The target is the UPF0102 protein C8K30_101263 from Actinomycetota.

Target sequence: MAKKDGVGRYGERVALRHVEARGWQVLDTNWRGKDGELDIVALDGDVLVVVEVKTRSSLGFGHPAEAVTPRKLARIKRLTGQWLTVFRERLAAARLREETASGSPVPVLPDVRTRFGAIRIDVVAVTLQEQGPAVVEHLEAVA

Starting minibinder: SKEELLLDVRGMRALAKFAGAKKGLEIIDKAEKAVKAGDYKLAAKYFKEFKDFMDDLFYNGPSFD

Modelled complex:
């Protein structure tokens, strides 16, 4: 995160605020897996949403929400599966620590991470302006 | 409980669908049948098989093409 340029860092902050303003529960940001990074992982109710953030200046050409290639989508899907494994392990370990402190039994499978009804990938395109607020375009369910 | 395990099945099925993993869907179908039959030891076996299969797919699966 500290190694991204200022444009990219600002764009990611704008996207995160956008996601939070929608009332989604942010679970992780800038998570590194085996083959890359997930920008934002969040819950929209019982839907797990992986958000790919694209940032550019308004002086650039092309559509800001230009399509994520099938190859990039496949990588995001693999990273999402890796994230879920790590997330489930972290939740199980945290639950065990609370259970040991309280003495109460806990179900075998953790609740929040295994009870989503769907998983999807969204794109949030942030176009930075020389003056005024960034333009945010949100494309739901690109995969 | 049976109801809680069926909610877990729902989430696992969503993951297998998201990944396009036909074998994953087959395993979770067997797990669902075991849960509905009240055979929770068999269900747990299939849940572990599902986890092992999906973890292998996500960490060691084919290249992007």
């Amino acid at each position: 995160m500290a190694k991204k340029d200022g444009v990219g860092r600002y764009g990611e902050r704008v996207a995160l605020r956008h996601v939070e303003a929608r009332g989604w529960q942010v679970l992780d940001t800038n998570w590194r897996g085996k083959d890359g990074e997930l920008d934002i992982v969040a819950l929209d109710g019982d839907v797990l949403v992986v958000v790919e953030v694209k940032t550019r200046s308004s002086l650039g050409f092309g559509h800001p929400a230009e399509a994520v290639t099938p190859r990039k989508l496949a990588r995001i899907k693999r990273l999402t599966g890796q994230w879920l494994t790590v997330f489930r392990e972290r939740l199980a370990a945290a639950r065990l620590r609370e259970e040991t402190a309280s003495g109460s039994p806990v179900p075998v499978l953790p609740d929040v991470r295994t009870r989503f009804g769907a998983i999807r990938i969204d794109v949030v395109a942030v176009t930075l302006q020389e003056q005024g607020p960034a333009v945010v375009e949100h494309l739901e369910a690109v995969a | 409980s049976k109801e809680e395990l069926l909610l877990d099945v729902r989430g696992m099925r969503a993951l297998a669908k998201f990944a396009g993993a036909k074998k994953g869907l087959e395993i979770i179908d067997k797990a669902e049948k075991a849960v509905k039959a009240g055979d929770y030891k068999l269900a747990a076996k299939y849940f572990k098989e599902f986890k092992d299969f999906m973890d292998d797919l996500f960490y060691n699966g084919p290249s992007f093409d």

All structures and binding effects here are predicted rather than measured, and may be mistaken.

The first trial is G11->V + Y59->F. Binder G11 grazes target T114 and F116, while Y59 rests against target Q82 and has a backbone hydrogen bond with K34. Is this a gain or a loss for binding, in your view? A predicted gain, and the variant becomes the incumbent, the design we build on. V11 lies against target T114, R115 and F116, and F59 adds contact with T85. Either snugger fit could be responsible.

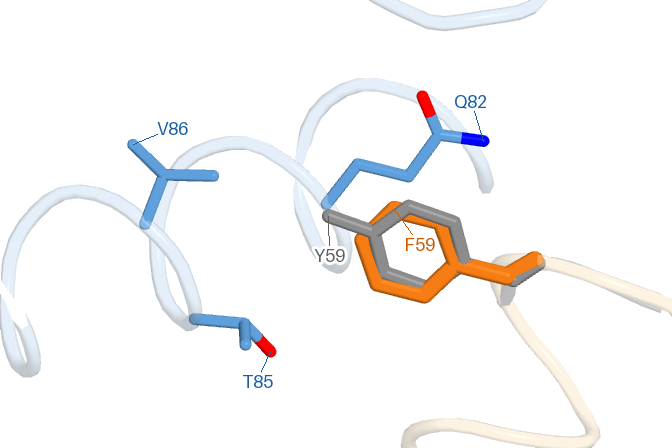
Y59->F beside target Q82, T85 and V86, with the old side chain gray, the new one orange and target residues blue. The close-ups each come from a single predicted structure, whose polar contacts are dashed; the text goes by what most predictions agree on, which may be fewer bonds.

Next, F59->S + N60->W replaces that phenylalanine and an asparagine that brushes target K34. Is it better than the incumbent, worse, or the same? Far worse, by prediction. W60 meets target D35, but S59 gives up Q82 and T85, and the binder's tail loses contacts with target A74 and R78. Removing the ring may loosen this whole end, though the mutations come together.

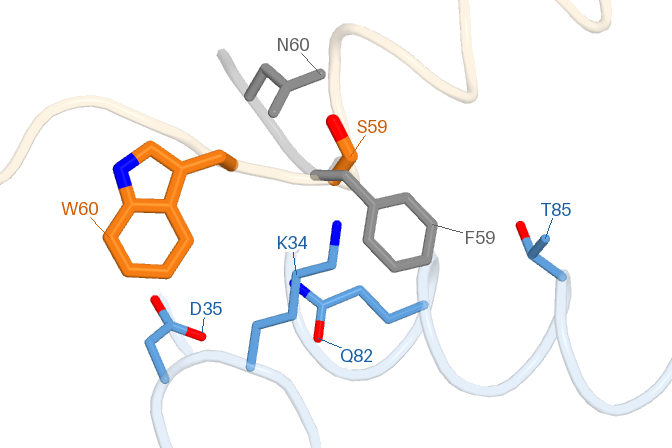
F59->S + N60->W with target K34, D35, Q82 and T85.

Binder R10 forms a salt bridge with target D46, and F18 nestles among target K77, T80, I119 and I121. Would binding be better or worse after R10->K + F18->V? Much worse, as computed, with no reliable placement on the target. Both side chains get shorter, so either may fall short of its partners.

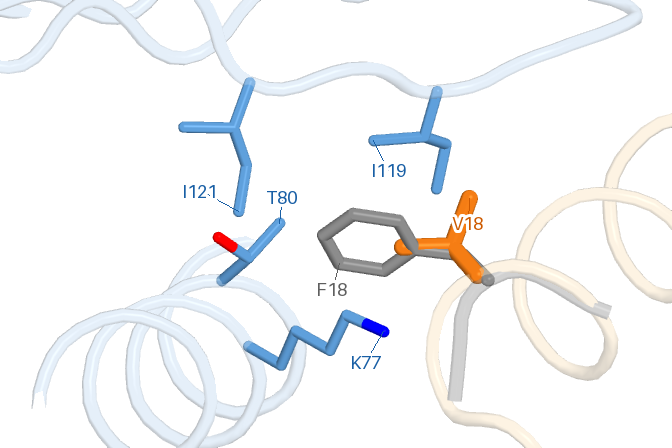
F18->V overlaid on the incumbent's pose, with target K77, T80, I119 and I121.

A14->M + F18->I changes the same ring, plus an alanine lying against target G117 and A118. Gain or loss? A large predicted loss, and the binding arrangement is uncertain. Methionine may crowd a tight spot, or branched isoleucine may substitute poorly for a flat ring.

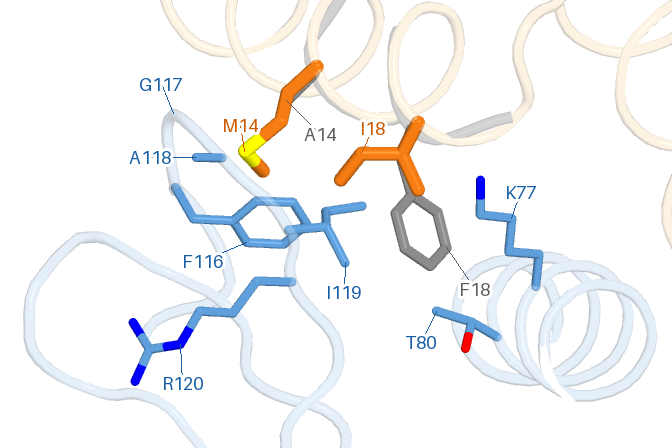
A14->M + F18->I overlaid on the incumbent's pose, with target K77, T80 and F116 through R120.

F18->G + D55->N removes the ring outright and alters a third-helix residue hydrogen-bonded to target T85. Can you tell me whether it is better, worse, or the same? Far worse in the prediction, which settles on no trustworthy complex. Every variant lacking F18 has now fared badly, suggesting an anchor, although each carries another mutation.

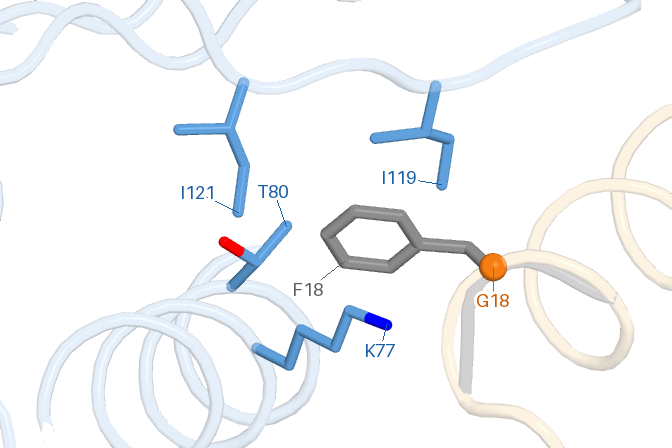
F18->G overlaid on the incumbent's pose, with target K77, T80, I119 and I121.

Binder E4 has no lasting target contact, while L15 sits against target L84 and I119. Better or worse after E4->I + L15->K? Binding is expected to be much worse, and no dependable pose emerges. Putting a charge against hydrophobic side chains is the likelier cause, but it is not isolated.

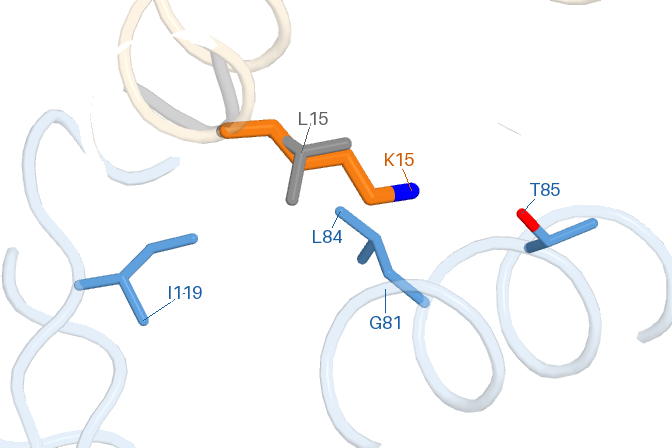
L15->K overlaid on the incumbent's pose, with target G81, L84, T85 and I119.

What about L15->M alone, which keeps the side chain facing target L84 and I119 hydrophobic: gain or loss? A predicted loss. M15 retains target L84 but not I119, and binder F64 slips off target A74. Leucine's branched shape seems to matter along with its greasiness.

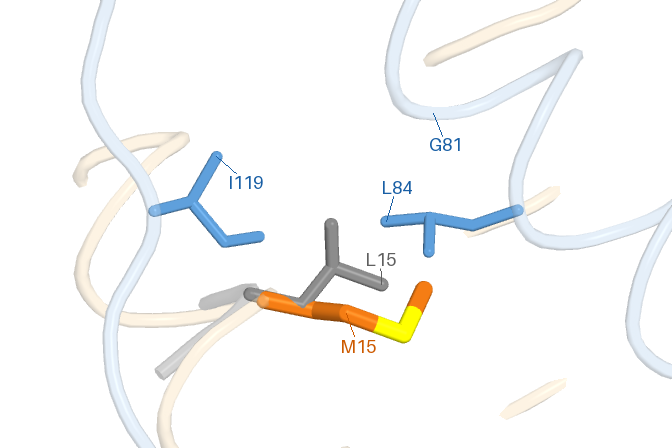
L15->M with target G81, L84 and I119.

In L7->Y + F64->D, the old leucine leans on target R115, and the tail's phenylalanine on A74, K77 and R78. Better than the incumbent, worse, or the same? Worse, as modelled. Y7 still meets target R115, while D64 touches R71 and forms salt bridges with R75 and R78. Binder G61 loses its backbone hydrogen bond to R78. Perhaps exposed charge pairs cannot repay the lost packing, though tyrosine may share the blame.

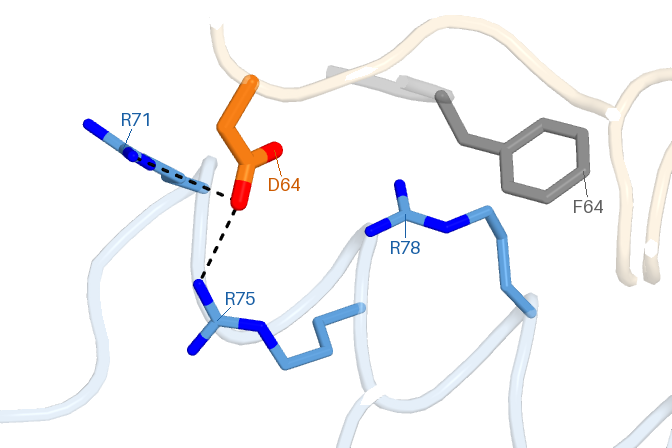
F64->D with target R71, R75 and R78, the old binder overlaid on the new pose.

The tail's P62 and S63 only skim target R78. Would the binder do better or worse after P62->N + S63->D? Neither; predicted binding is similar, and the incumbent stays. The new residues find no steady partner and binder F64 loses target A74, so this stretch seems to contribute little through its side chains.

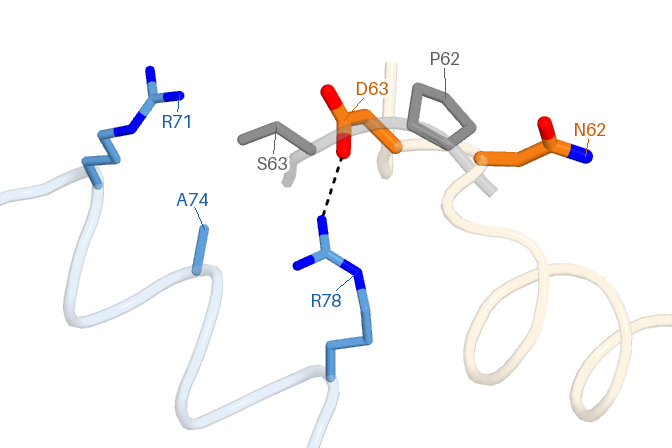
P62->N + S63->D with target R71, A74 and R78.

V11->E puts an acid where valine contacts target T114, R115 and F116. Would you call that a gain or a loss? A computed gain, and it becomes the incumbent. E11 forms salt bridges with target R88 and R115 while still lying against R115 and F116, and binder E4 also pairs with R115. Glutamate probably offers both a carbon stem for packing and a charge that suits the arginines.

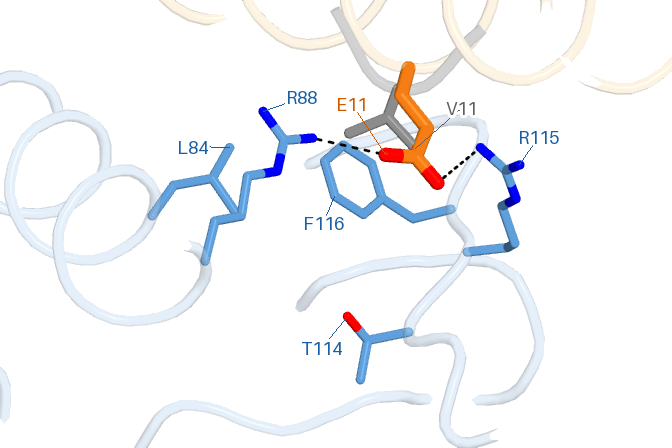
V11->E with target R88, T114, R115 and F116.

A14->L enlarges a side chain now tucked against target F116, G117 and A118. Better, worse, or the same? Worse, by prediction. L14 contacts target A118 and I119, but binder R10 loses target D46 and G117, and E11 its salt bridge to R115. The bulk plausibly wedges the first helix away.

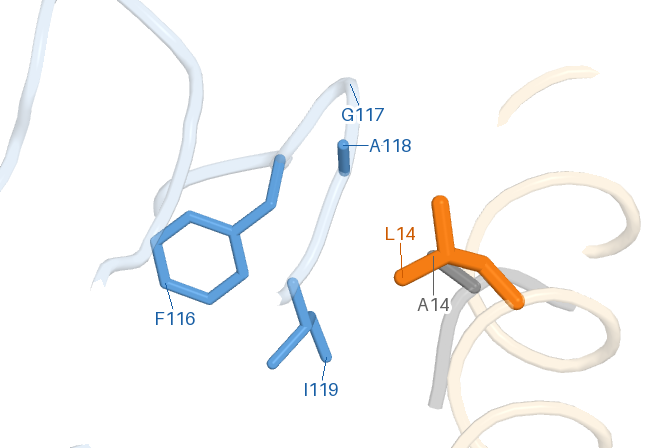
A14->L with target F116, G117, A118 and I119.

Binder K17 has no steady target partner, and G61 makes a backbone hydrogen bond with target R78. Better or worse after K17->E + G61->D? Neither, as computed, so these are not kept. Neither acid engages the target. That hydrogen bond and binder E4's salt bridge disappear while F64 gains target K77, suggesting the lost contacts are minor or offset.

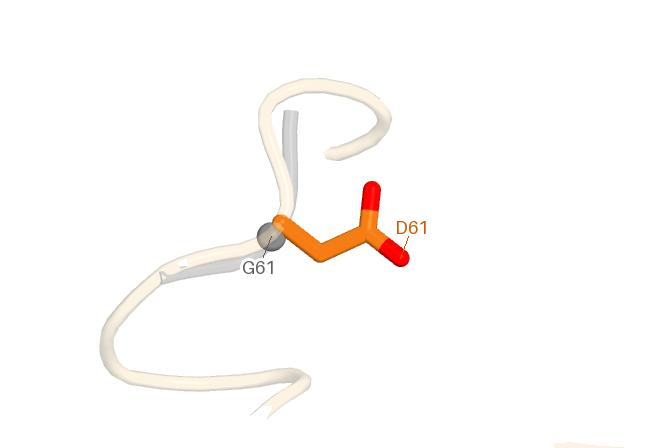
G61->D, with no target residue near enough to draw.

E4->W + N60->W replaces a glutamate paired with target R115 and the asparagine grazing K34. Gain or loss? A predicted wash, leaving the incumbent in place. W4 trades its salt bridge for contact with target P110, and W60 rests on target K34, which loses its hydrogen bond with binder F59. Since W60 is tolerated here, F59->S looks the likelier culprit in the second trial.

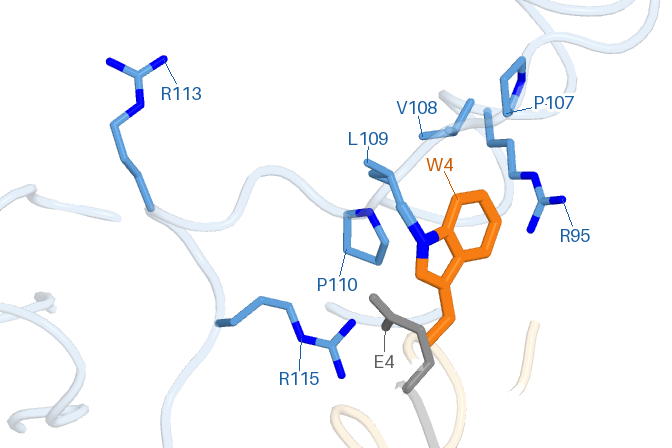
E4->W with nearby target residues including P110, R113 and R115.

R10->K + E11->K alters the binder's partners for target D46 and for R88 and R115, respectively. Is it better than the incumbent, worse, or the same? Far worse, the prediction says. Those salt bridges vanish, as do the ones from binder E4 and D8 to target R115, although K11 still touches F116. The charge reversal probably upsets the network, and lysine's shorter reach at position 10 may contribute.

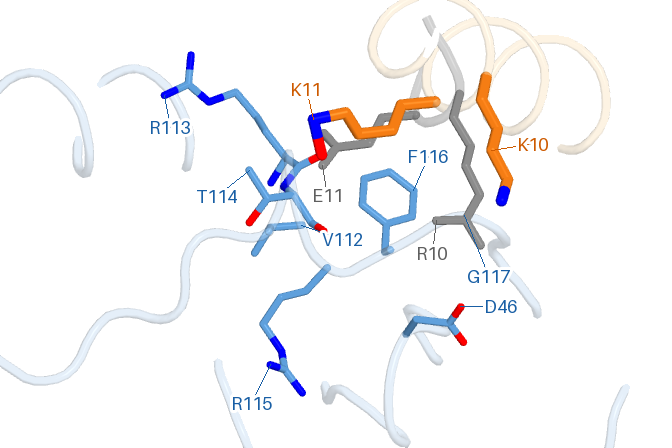
R10->K + E11->K with target D46, R115, F116 and G117.

Now change only the glutamate that bridges target R88 and R115. Better or worse after E11->R? Much worse, as modelled. R11 keeps contact with target F116 but brings positive charge close to both arginines, and binder E4 loses its salt bridge. This single mutation points to repulsion.

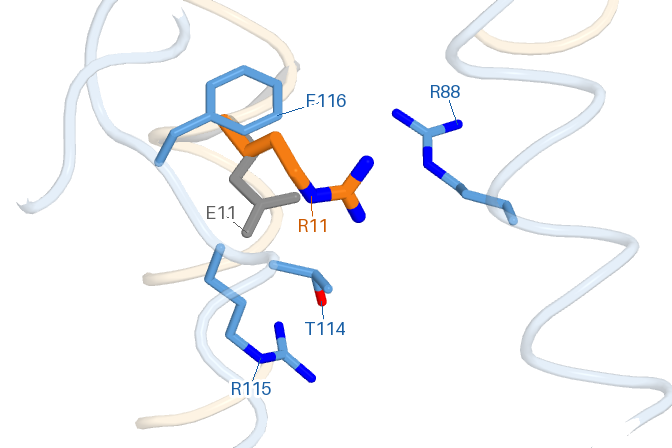
E11->R with target R88, T114, R115 and F116.

In M12->D + F64->L, the methionine has no stable target contact, and the phenylalanine lies against target A74 and R78. Gain or loss, in your view? A predicted gain, and both mutations join the incumbent. D12 forms a salt bridge with target R88, while L64 keeps only A74. The added charge pair is an appealing explanation, but neither mutation is tested alone.

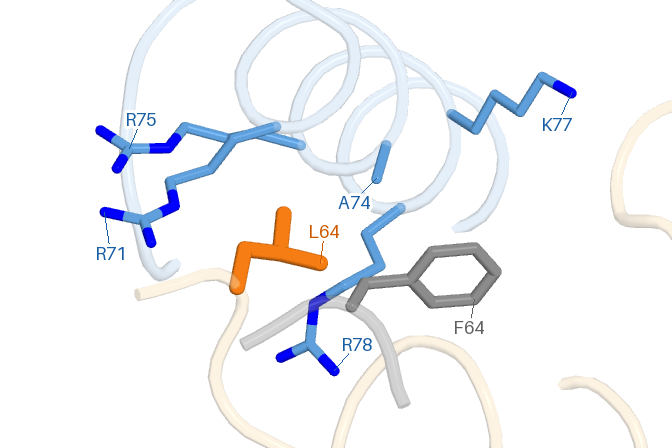
F64->L with target R71, A74, R75, K77 and R78.

E11 now has a hydrogen bond to the backbone of target F116 besides its salt bridges to R88 and R115. Would binding be better or worse after E11->I? Worse, as computed. I11 keeps only the packing against F116, and binder E4, L7 and D8 lose contacts with target R115. Hydrophobic contact apparently cannot replace the acid.

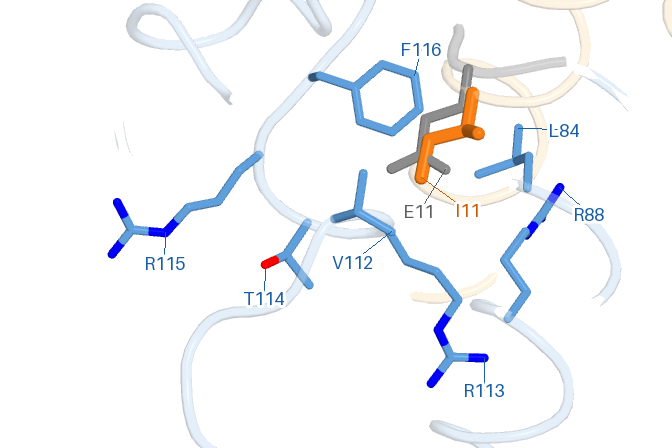
E11->I with target L84, R88, R115 and F116.

The best design overall carries G11->E + M12->D + Y59->F + F64->L. It is predicted to bind far better than the start, with a confidently modelled interface.

Final sequence: SKEELLLDVREDRALAKFAGAKKGLEIIDKAEKAVKAGDYKLAAKYFKEFKDFMDDLFFNGPSLD

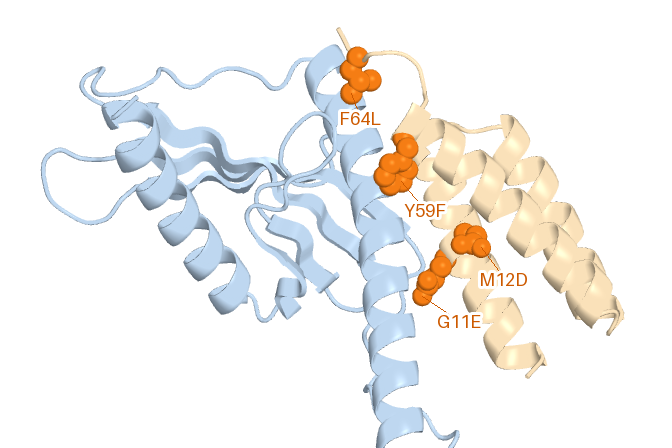
The final complex, with the target pale blue, the binder pale orange and side chains that differ from the start as orange spheres.

So what does this target want? The predictions favor a first helix that presents acids to target R88 and R115, above all glutamate at binder position 11, accompanied by D8, D12 and a more dispensable E4, while R10 pairs with target D46. Further along, they favor a small A14 against target F116 through A118, leucine at 15 against L84 and I119, and probably an aromatic F18 among K77, T80, I119 and I121. On the binder's third helix, F58, F59 and the hydrogen-bonding D55 cover target G81, Q82 and T85, though their individual worth is not isolated.

Binder positions 60 to 63 appear tolerant, and 64 seems to suit a hydrophobic residue. The changes to avoid, by prediction, are positive charge at 11, bulk at 14, a charged or reshaped side chain at 15, and loss of the rings at 18 and 59.